The target is a DP-EP family protein from Chromatiales.

Target sequence: MPFCDAASPIELRVTLDKNKQAQFSYAQSGTFCDGNVELTENTTITYQLVPHKKSPKGLRITGAGFTNAFDGHIEQVTVSSDGQSIQLENNIENSGVSKYQFIFASDENDLLLVSPDPQVVNKGDDPE

Starting minibinder sequence: SRMEKVTEELKELRDIYASILKDMMKENGTKSKDAFFRKEDKYGDPWHVRQVIRERKDGSYKVDFVATATGNVIRFIN

This is the structural model for those sequences.
């Protein structure tokens, strides 16, 4: 499954399977991608929740947590007021990998789900 | 007062978020986490939260919680 394109919004789908386990998928323009992005310049990455009949009722993003090994790569995180999108402002000054997990709530559970960890691969200012 | 009630709500949020972040650190095998949240208080005002948590050598946790709203900043650190 390919990396997602950081230049366009990444559609995020969260559904519950028959065992009430959360399933996560990413897509752009009808094509699946793995949620990961590779950057060579400062970029704001946008993830957007998409509706699905199997999603938890009232599903919304409340935030994101980041592995600290690459502090300073993500400069700002913005969650939309309706909780349906999240934006990550990334600084590529240093090369490295930032792993993060999205945190969700639903009508039934306030802080219910934690996504698998997509990642940002910063190529940085490395010579060719 | 309204701000006193909001401050107590934010303290509870800090503890809830810290519990979530500790679980993520355990799952990931890491000693720290830097997280961003958006939460509306009971009066409908949005707060943007950054919380940094780090496990100390003795196994206790340092928690730095900053909540920002229009015209207000509230910080808890231990």
């Amino acid at each position: 499954m390919p990396f997602c394109d950081a230049a366009s919004p990444i559609e995020l789908r969260v559904t519950l399977d028959k065992n009430k386990q959360a399933q996560f998928s990413y897509a752009q323009s009808g094509t699946f991608c793995d949620g990961n992005v590779e950057l060579t310049e400062n970029t704001t990455i946008t993830y957007q929740l998409v509706p699905h009949k199997k999603s938890p009722k009232g599903l919304r993003i409340t935030g994101a947590g980041f592995t600290n090994a690459f502090d300073g790569h993500i400069e700002q995180v913005t969650v939309s007021s309706d909780g349906q999108s999240i934006q990550l402002e990334n600084n590529i000054e240093n090369s490295g990998v930032s792993k993060y997990q999205f945190i969700f709530a639903s009508d039934e559970n306030d802080l219910l789900l934690v996504s698998p960890d997509p990642q940002v691969v910063n190529k940085g200012d490395d010579p060719e | 007062s309204r701000m006193e009630k909001v401050t107590e709500e934010l303290k509870e949020l800090r503890d809830i978020y810290a519990s979530i972040l500790k679980d993520m650190m355990k799952e990931n095998g890491t000693k720290s986490k830097d997280a961003f949240f958006r939460k509306e208080d009971k009066y409908g005002d949005p707060w943007h939260v950054r919380q940094v948590i780090r496990e100390r050598k003795d196994g206790s946790y340092k928690v730095d919680f900053v909540a920002t709203a229009t015209g207000n900043v509230i910080r808890f650190i231990n």

Every structure and effect described here comes from computational prediction, not from measurement.

What happens when the binder's first strand takes the mutation K33A? It is expected to enhance affinity, and this variant becomes the parent, the design on which further mutations are made. Lys33 lies against the target's Gly65 and Phe66, whereas alanine only grazes Phe66, Thr67 and Ala69. Elsewhere, binder Tyr17 gains a hydrogen bond to target Thr62 and binder Met24 meets target Thr67, although binder Asn28 loses its hydrogen bond to target Gln101. Removing a long side chain may let the surfaces settle together more comfortably.

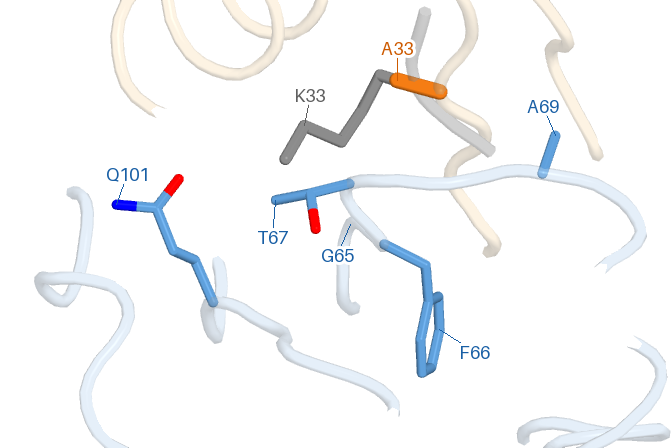
K33A near target Gly65, Phe66, Thr67 and Ala69, with the old side chain gray, the new one orange and target residues blue. These views use one predicted model apiece and draw its polar contacts as dashes; the text follows the consensus of the predictions, so the two can differ.

How does the binder respond to Y17L/T70K? The modelled interaction gets stronger, and both mutations carry forward. In the first helix, Leu17 gives up tyrosine's hydrogen bond to target Thr62 and its contact with Leu111, and only brushes Ile103. Binder Phe37 now rests against target Thr62 and Ile103, perhaps because leucine leaves it room. Binder position 70, in a loop, makes no lasting target contact either way, but the effects of the two mutations cannot be separated.

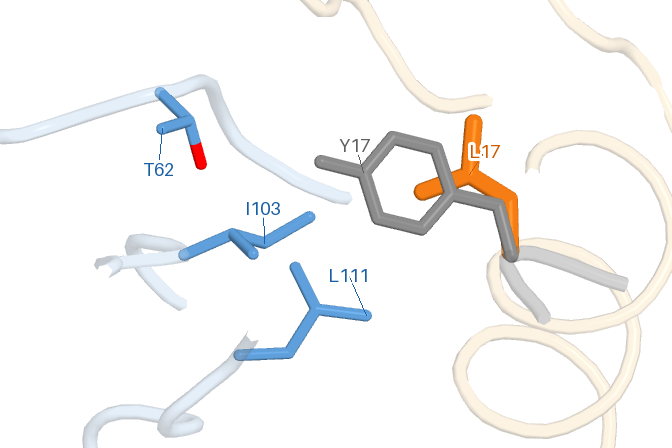
Y17L beside target Thr62, Ile103 and Leu111.

What does R38Q do, farther along the first strand? It is predicted to weaken binding, so the parent keeps Arg38. Glutamine preserves the backbone hydrogen bond with target Thr62 and the contact with Val79, even adding a hydrogen bond to Val79's backbone, but it no longer reaches Ser81. Arginine's length seems to be worth more here than the added bond.

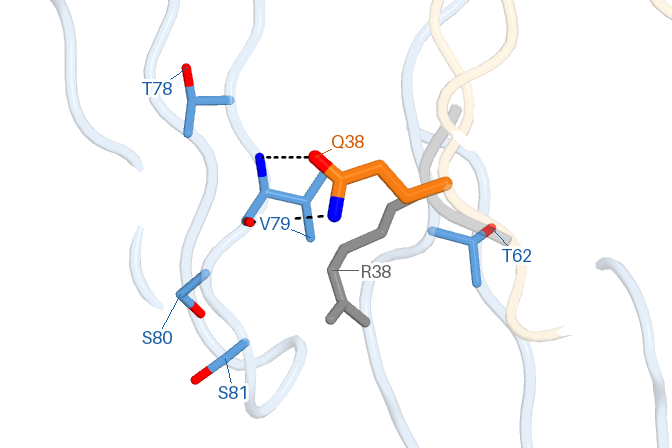
R38Q with target Thr62, Val79 and Ser81.

And A35Y, in the middle of that strand? This mutation is expected to hurt and is left behind. The binder's Ala35 skims target Ala64 and Gly65, while tyrosine presses against both and extends to Gln101 and Ile103. More contact need not mean a better fit: the ring probably crowds a place where the two backbones run close together.

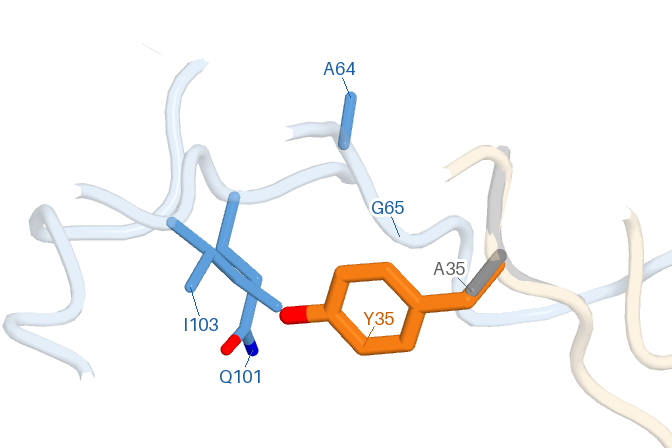
A35Y among target Ala64, Gly65, Gln101 and Ile103.

What should we expect of A18S in the binder's first helix? Predicted affinity stays about the same, and the parent stands. Neither alanine nor serine keeps up any contact with the target, so the added hydroxyl has no evident partner across the interface.

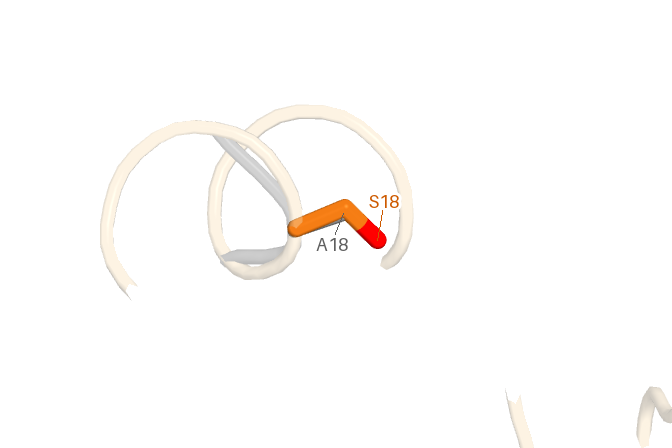
A18S, with no target residue near enough to be drawn.

How does A33T fare, back on the first strand? It is expected to reduce affinity, so alanine stays. In the parent, Ala33 now sits against target Thr67; threonine loses this contact and only brushes Phe66 and Ala69. Binder Met24 also parts from target Phe66 and Thr67, and binder Ser32 loses its hydrogen bond to target Asn68. Since both lysine and threonine fare worse than alanine, this position appears to suit a small side chain.

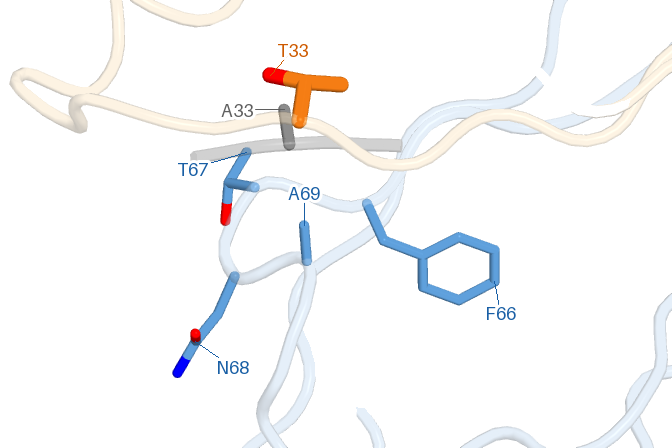
A33T alongside target Phe66, Thr67, Asn68 and Ala69.

What comes of A35K? The modelled interaction gets far weaker, and the variant is dropped. The prediction cannot place this binder reliably on the target, so there are no new contacts to interpret. Plausibly, a long, charged side chain fits badly where alanine's methyl group faces target Ala64 and Gly65.

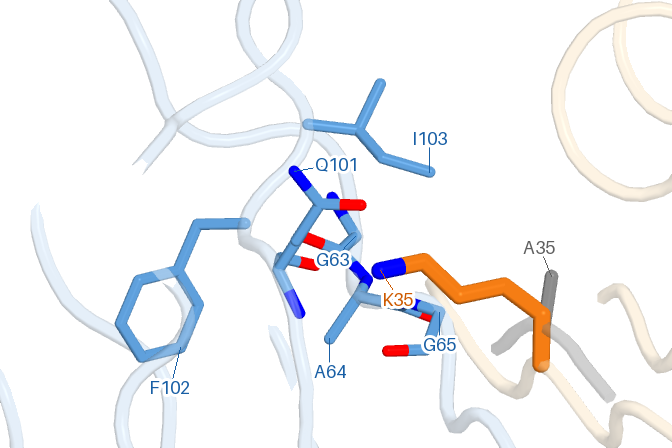
A35K laid onto the parent's pose, near target Ala64, Gly65, Gln101 and Ile103.

What is the effect of N28D in the first helix? It is expected neither to help nor to hurt, and the binder keeps Asn28. Aspartate stays against target Thr67 and adds a hydrogen bond to it, while the bond between binder Ser32 and target Asn68 disappears. The gain and the loss may offset each other.

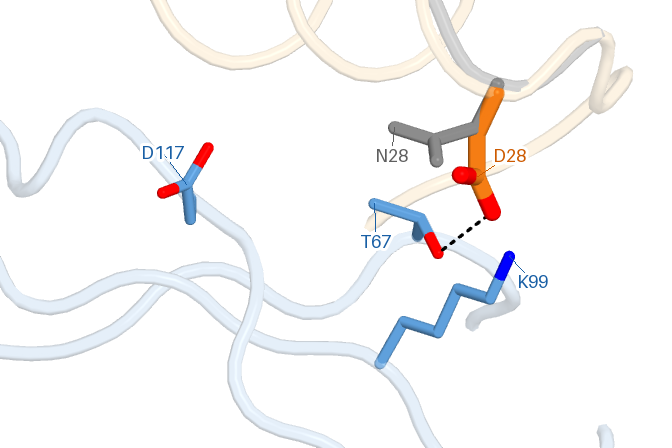
N28D with target Thr67, Lys99 and Asp117.

Where does T30W/D34S leave the binder? The pair is predicted to weaken binding greatly and is not kept. In the binder's loop, tryptophan lies against target Phe66 and Thr67 but lacks threonine's hydrogen bond to the Thr67 backbone. On the strand, Ser34 retains aspartate's backbone pairing with target Phe66 and its contact with Ala69. The helix contacts shift too: binder Met24 leaves target Phe66 and Thr67, and binder Asn28 trades Thr67 for a hydrogen bond to target Gln101. A disturbed fit around Thr67 is a reasonable explanation, though neither mutation can be blamed alone.

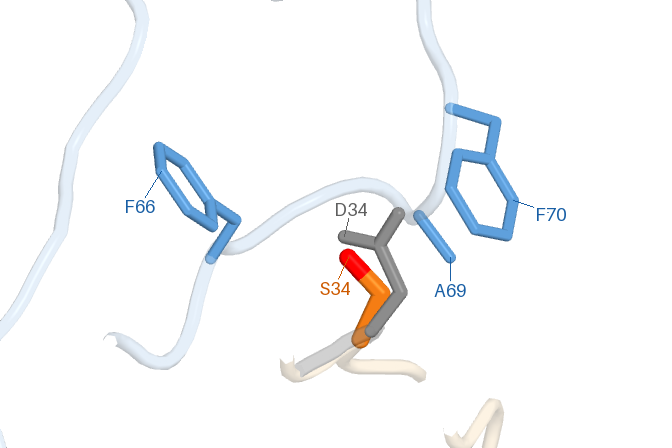
D34S beside target Phe66, Ala69 and Phe70.

What about R50K, on the binder's second strand? The modelled interaction is essentially unchanged, and arginine remains. Arg50 makes only glancing contact with target Ala69, and lysine makes none that persists, so there seems to be little at stake in this parent.

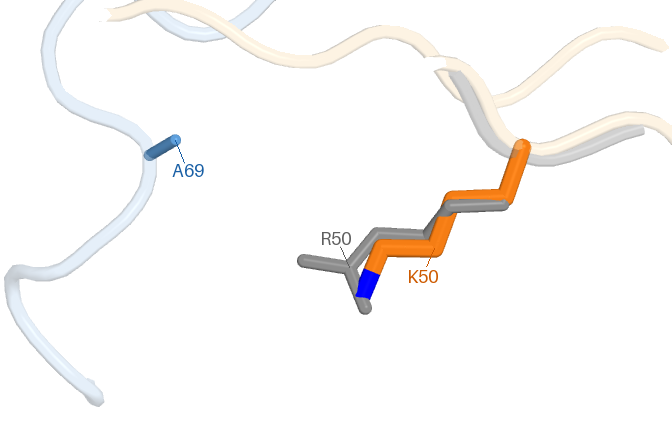
R50K near target Ala69.

How do the helix and strand mutations I20W/A35T play out together? Affinity is expected to hold level, and neither is adopted. Binder Ile20 touches target Leu111 and Leu113; tryptophan instead covers Ala64, Gly65, Gln101 and Ile103, with a hydrogen bond to Gln101. Binder Thr35 adds a hydrogen bond to the backbone of target Ala64. These new contacts may merely compensate for the lost hydrophobic ones, or one mutation may mask the other.

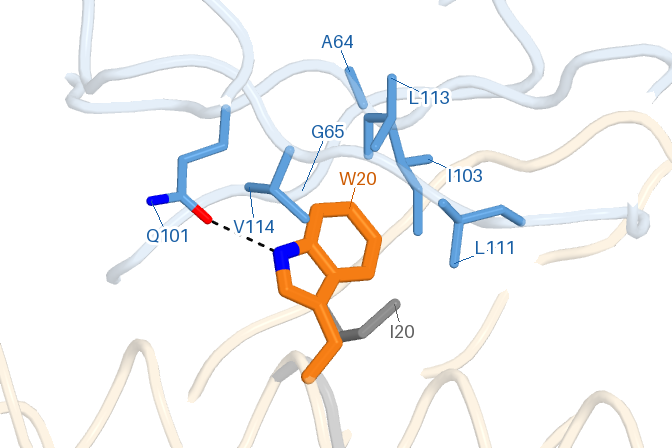
I20W with target Ala64, Gly65, Gln101, Ile103, Leu111 and Leu113.

What follows from R38S/R50L? This variant is expected to reduce affinity sharply, so the parent stays. Binder Ser38 holds the backbone bond with target Thr62 but loses Val79 and Ser81, and binder Leu50 finds no steady partner. Binder Ser32 also separates from target Phe70, as does binder Phe37 from target Ile103. The result agrees with R38Q in suggesting that reach matters at position 38, although R50L may share the responsibility.

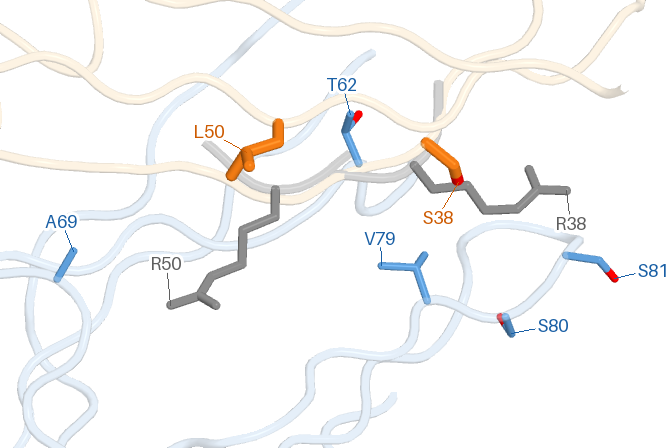
R38S/R50L with target Thr62, Ala69, Val79 and Ser81.

What happens when D34K reverses a charge on the first strand? It is predicted to strengthen binding, and the variant becomes the new parent. Lysine keeps the backbone pairing with target Phe66 and the contact with Ala69. It also lies along Phe66, donates a hydrogen bond to the backbone of Ile74 and forms a salt bridge with Glu75. That target glutamate now meets binder Phe36 and makes a salt bridge with binder Arg50 as well. Replacing a negative charge with a long, positive side chain likely makes this part of the binder a better match for the acidic Glu75.

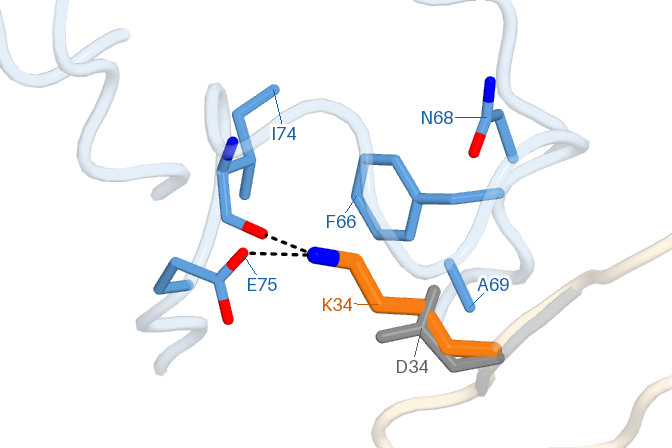
D34K among target Phe66, Ala69, Ile74 and Glu75.

How does this parent take N28Y? Predicted binding hardly moves, and the mutation is not carried forward. Tyrosine keeps asparagine's contact with target Thr67 and stretches to Lys99 and Asp117, hydrogen bonding to the latter. Such charged groups interact well with water already, which may explain why reaching them brings no clear gain.

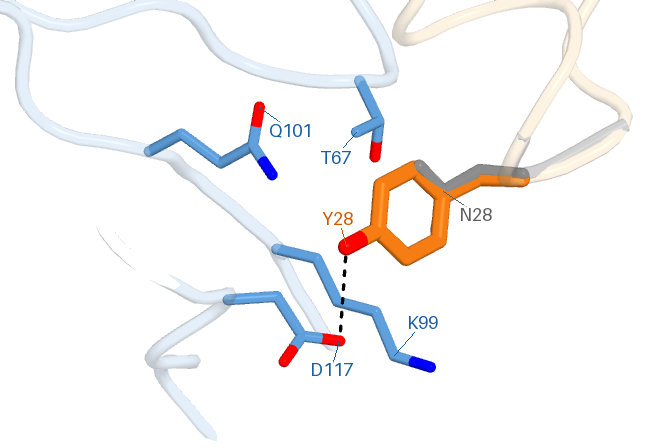
N28Y near target Thr67, Lys99, Gln101 and Asp117.

And N28Q at the same helix position? The modelled interaction is again about as strong as the parent's, so Asn28 stays. Glutamine touches target Thr67 and hydrogen bonds to Lys99 and Asp117, while binder Ser32 loses its bond to target Asn68. Position 28 appears to accept varied chemistry without rewarding it.

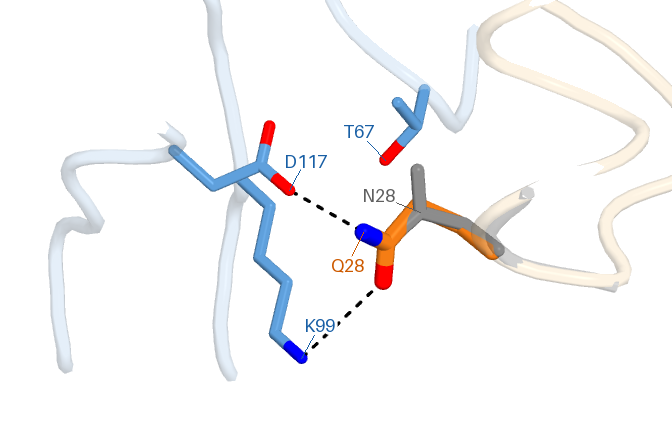
N28Q beside target Thr67, Lys99 and Asp117.

What does R50K do now that the binder carries Lys34? It is expected to leave affinity much as it is, and the parent retains arginine. This time Arg50 has a salt bridge to target Glu75, but lysine makes the same bridge. Either positive side chain seems able to do the job.

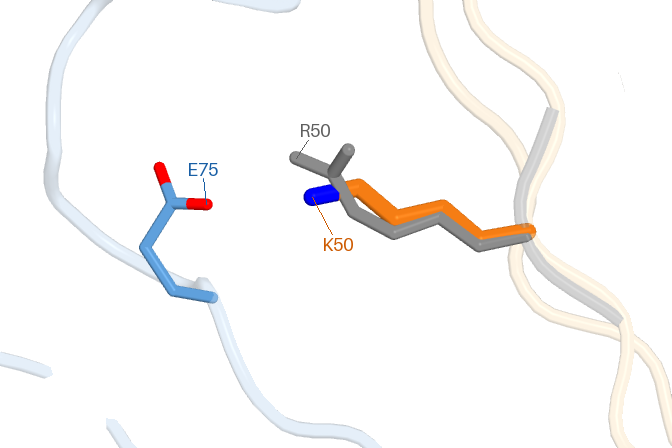
R50K with target Glu75.

How does A35V compare with the parent? No real change in binding is predicted, and alanine is retained. Valine sits more firmly against target Gly65, while binder Ile20 loses contact with target Ile103. Set beside tyrosine, lysine and threonine, it suggests that position 35 has room for a small branched side chain but not for a large one.

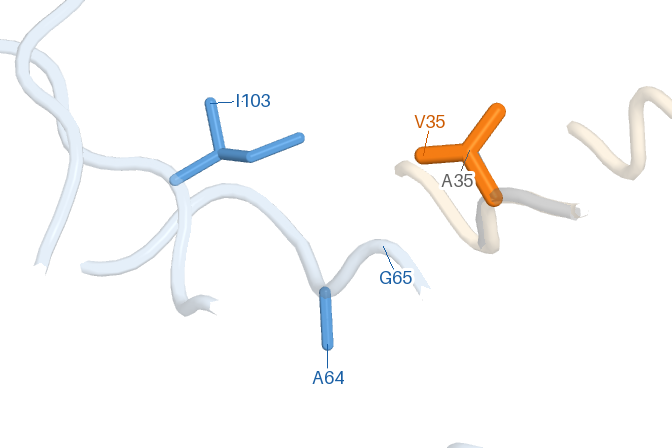
A35V near target Ala64, Gly65 and Ile103.

What results from K34A/E40H, both on the first strand? The pair is expected to hurt badly and is discarded. No dependable bound arrangement emerges, so only the parent's contacts can guide us. Alanine cannot supply Lys34's salt bridge to target Glu75 or its hydrogen bond to the Ile74 backbone, whereas binder Glu40 only grazes target Ser81. That makes K34A a plausible cause, but E40H is not tested separately and may contribute.

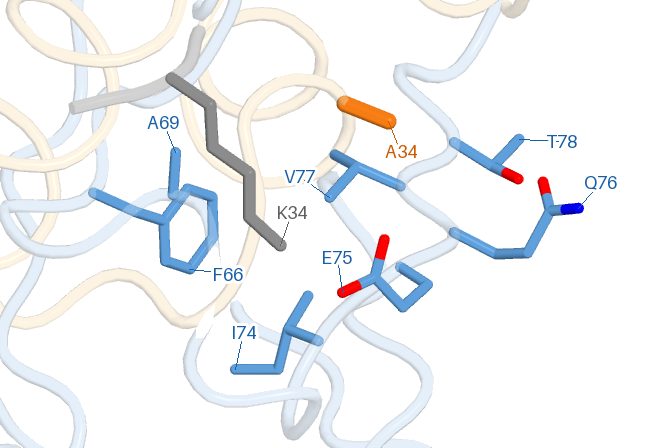
K34A laid onto the parent's pose, near target Phe66, Ala69, Ile74 and Glu75.

What of F36L, on the same strand? Its expected effect is about neutral, so Phe36 remains. Leucine preserves the backbone pairing with target Ala64 and the contacts with Phe66, Glu75 and Val77, and adds Ile74 and Gln76. Meanwhile, binder Ile20 parts from target Ile103, and binder Ala33 from target Thr67. A hydrophobic side chain apparently serves here without needing an aromatic ring.

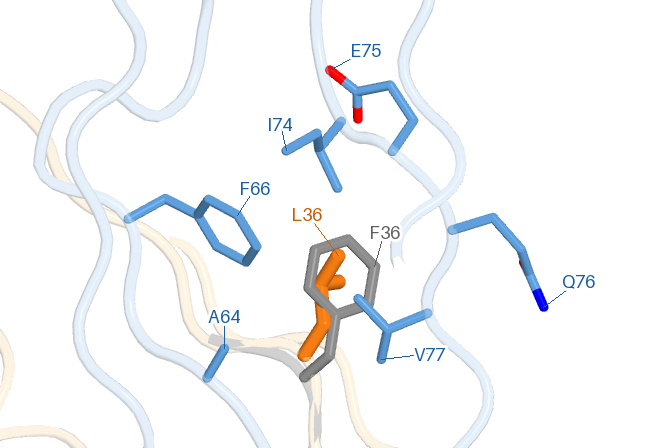
F36L among target Ala64, Phe66, Ile74, Glu75, Gln76 and Val77.

The best design overall carries Y17L/K33A/D34K/T70K, and its modelled interaction is far stronger than that of the starting binder.

Final minibinder sequence: SRMEKVTEELKELRDILASILKDMMKENGTKSAKAFFRKEDKYGDPWHVRQVIRERKDGSYKVDFVATAKGNVIRFIN

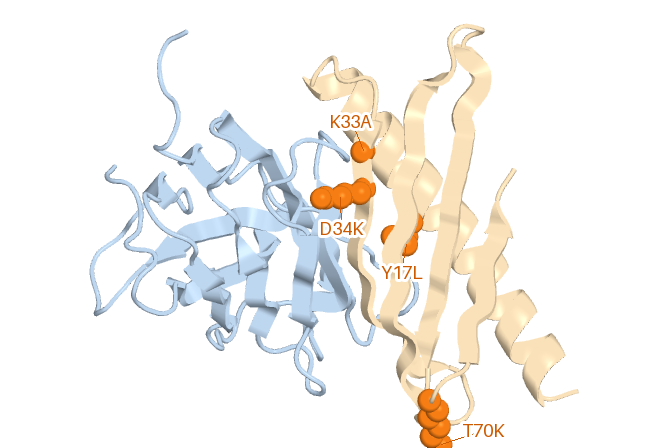
The whole final complex, with the target pale blue, the binder pale orange and the side chains that differ from the start shown as orange spheres.

What, then, does this target want from a binder? The predictions favor a strand whose backbone at positions 34, 36 and 38 pairs with target Phe66, Ala64 and Thr62. They prefer lysine at 34 to meet target Glu75, joined by arginine or lysine at binder position 50. Position 36 suits a hydrophobic side chain against target Phe66 and Val77, and position 38 a long arginine reaching target Val79 and Ser81. Alanine is favored at 33, and alanine or valine at 35. Around this core, binder Ile20 and Phe37 cover target Ile103, binder Met24 and Thr30 hold target Thr67, and binder Ser32, Val52 and Arg54 gather around target Phe70.

The predictions argue against large side chains at binder positions 33 and 35, a shorter one at 38 and a negative charge at 34. Tryptophan at 30 is suspect too, though it appears only alongside another mutation. Extra hydrogen bonds from position 28 bring no expected gain in affinity.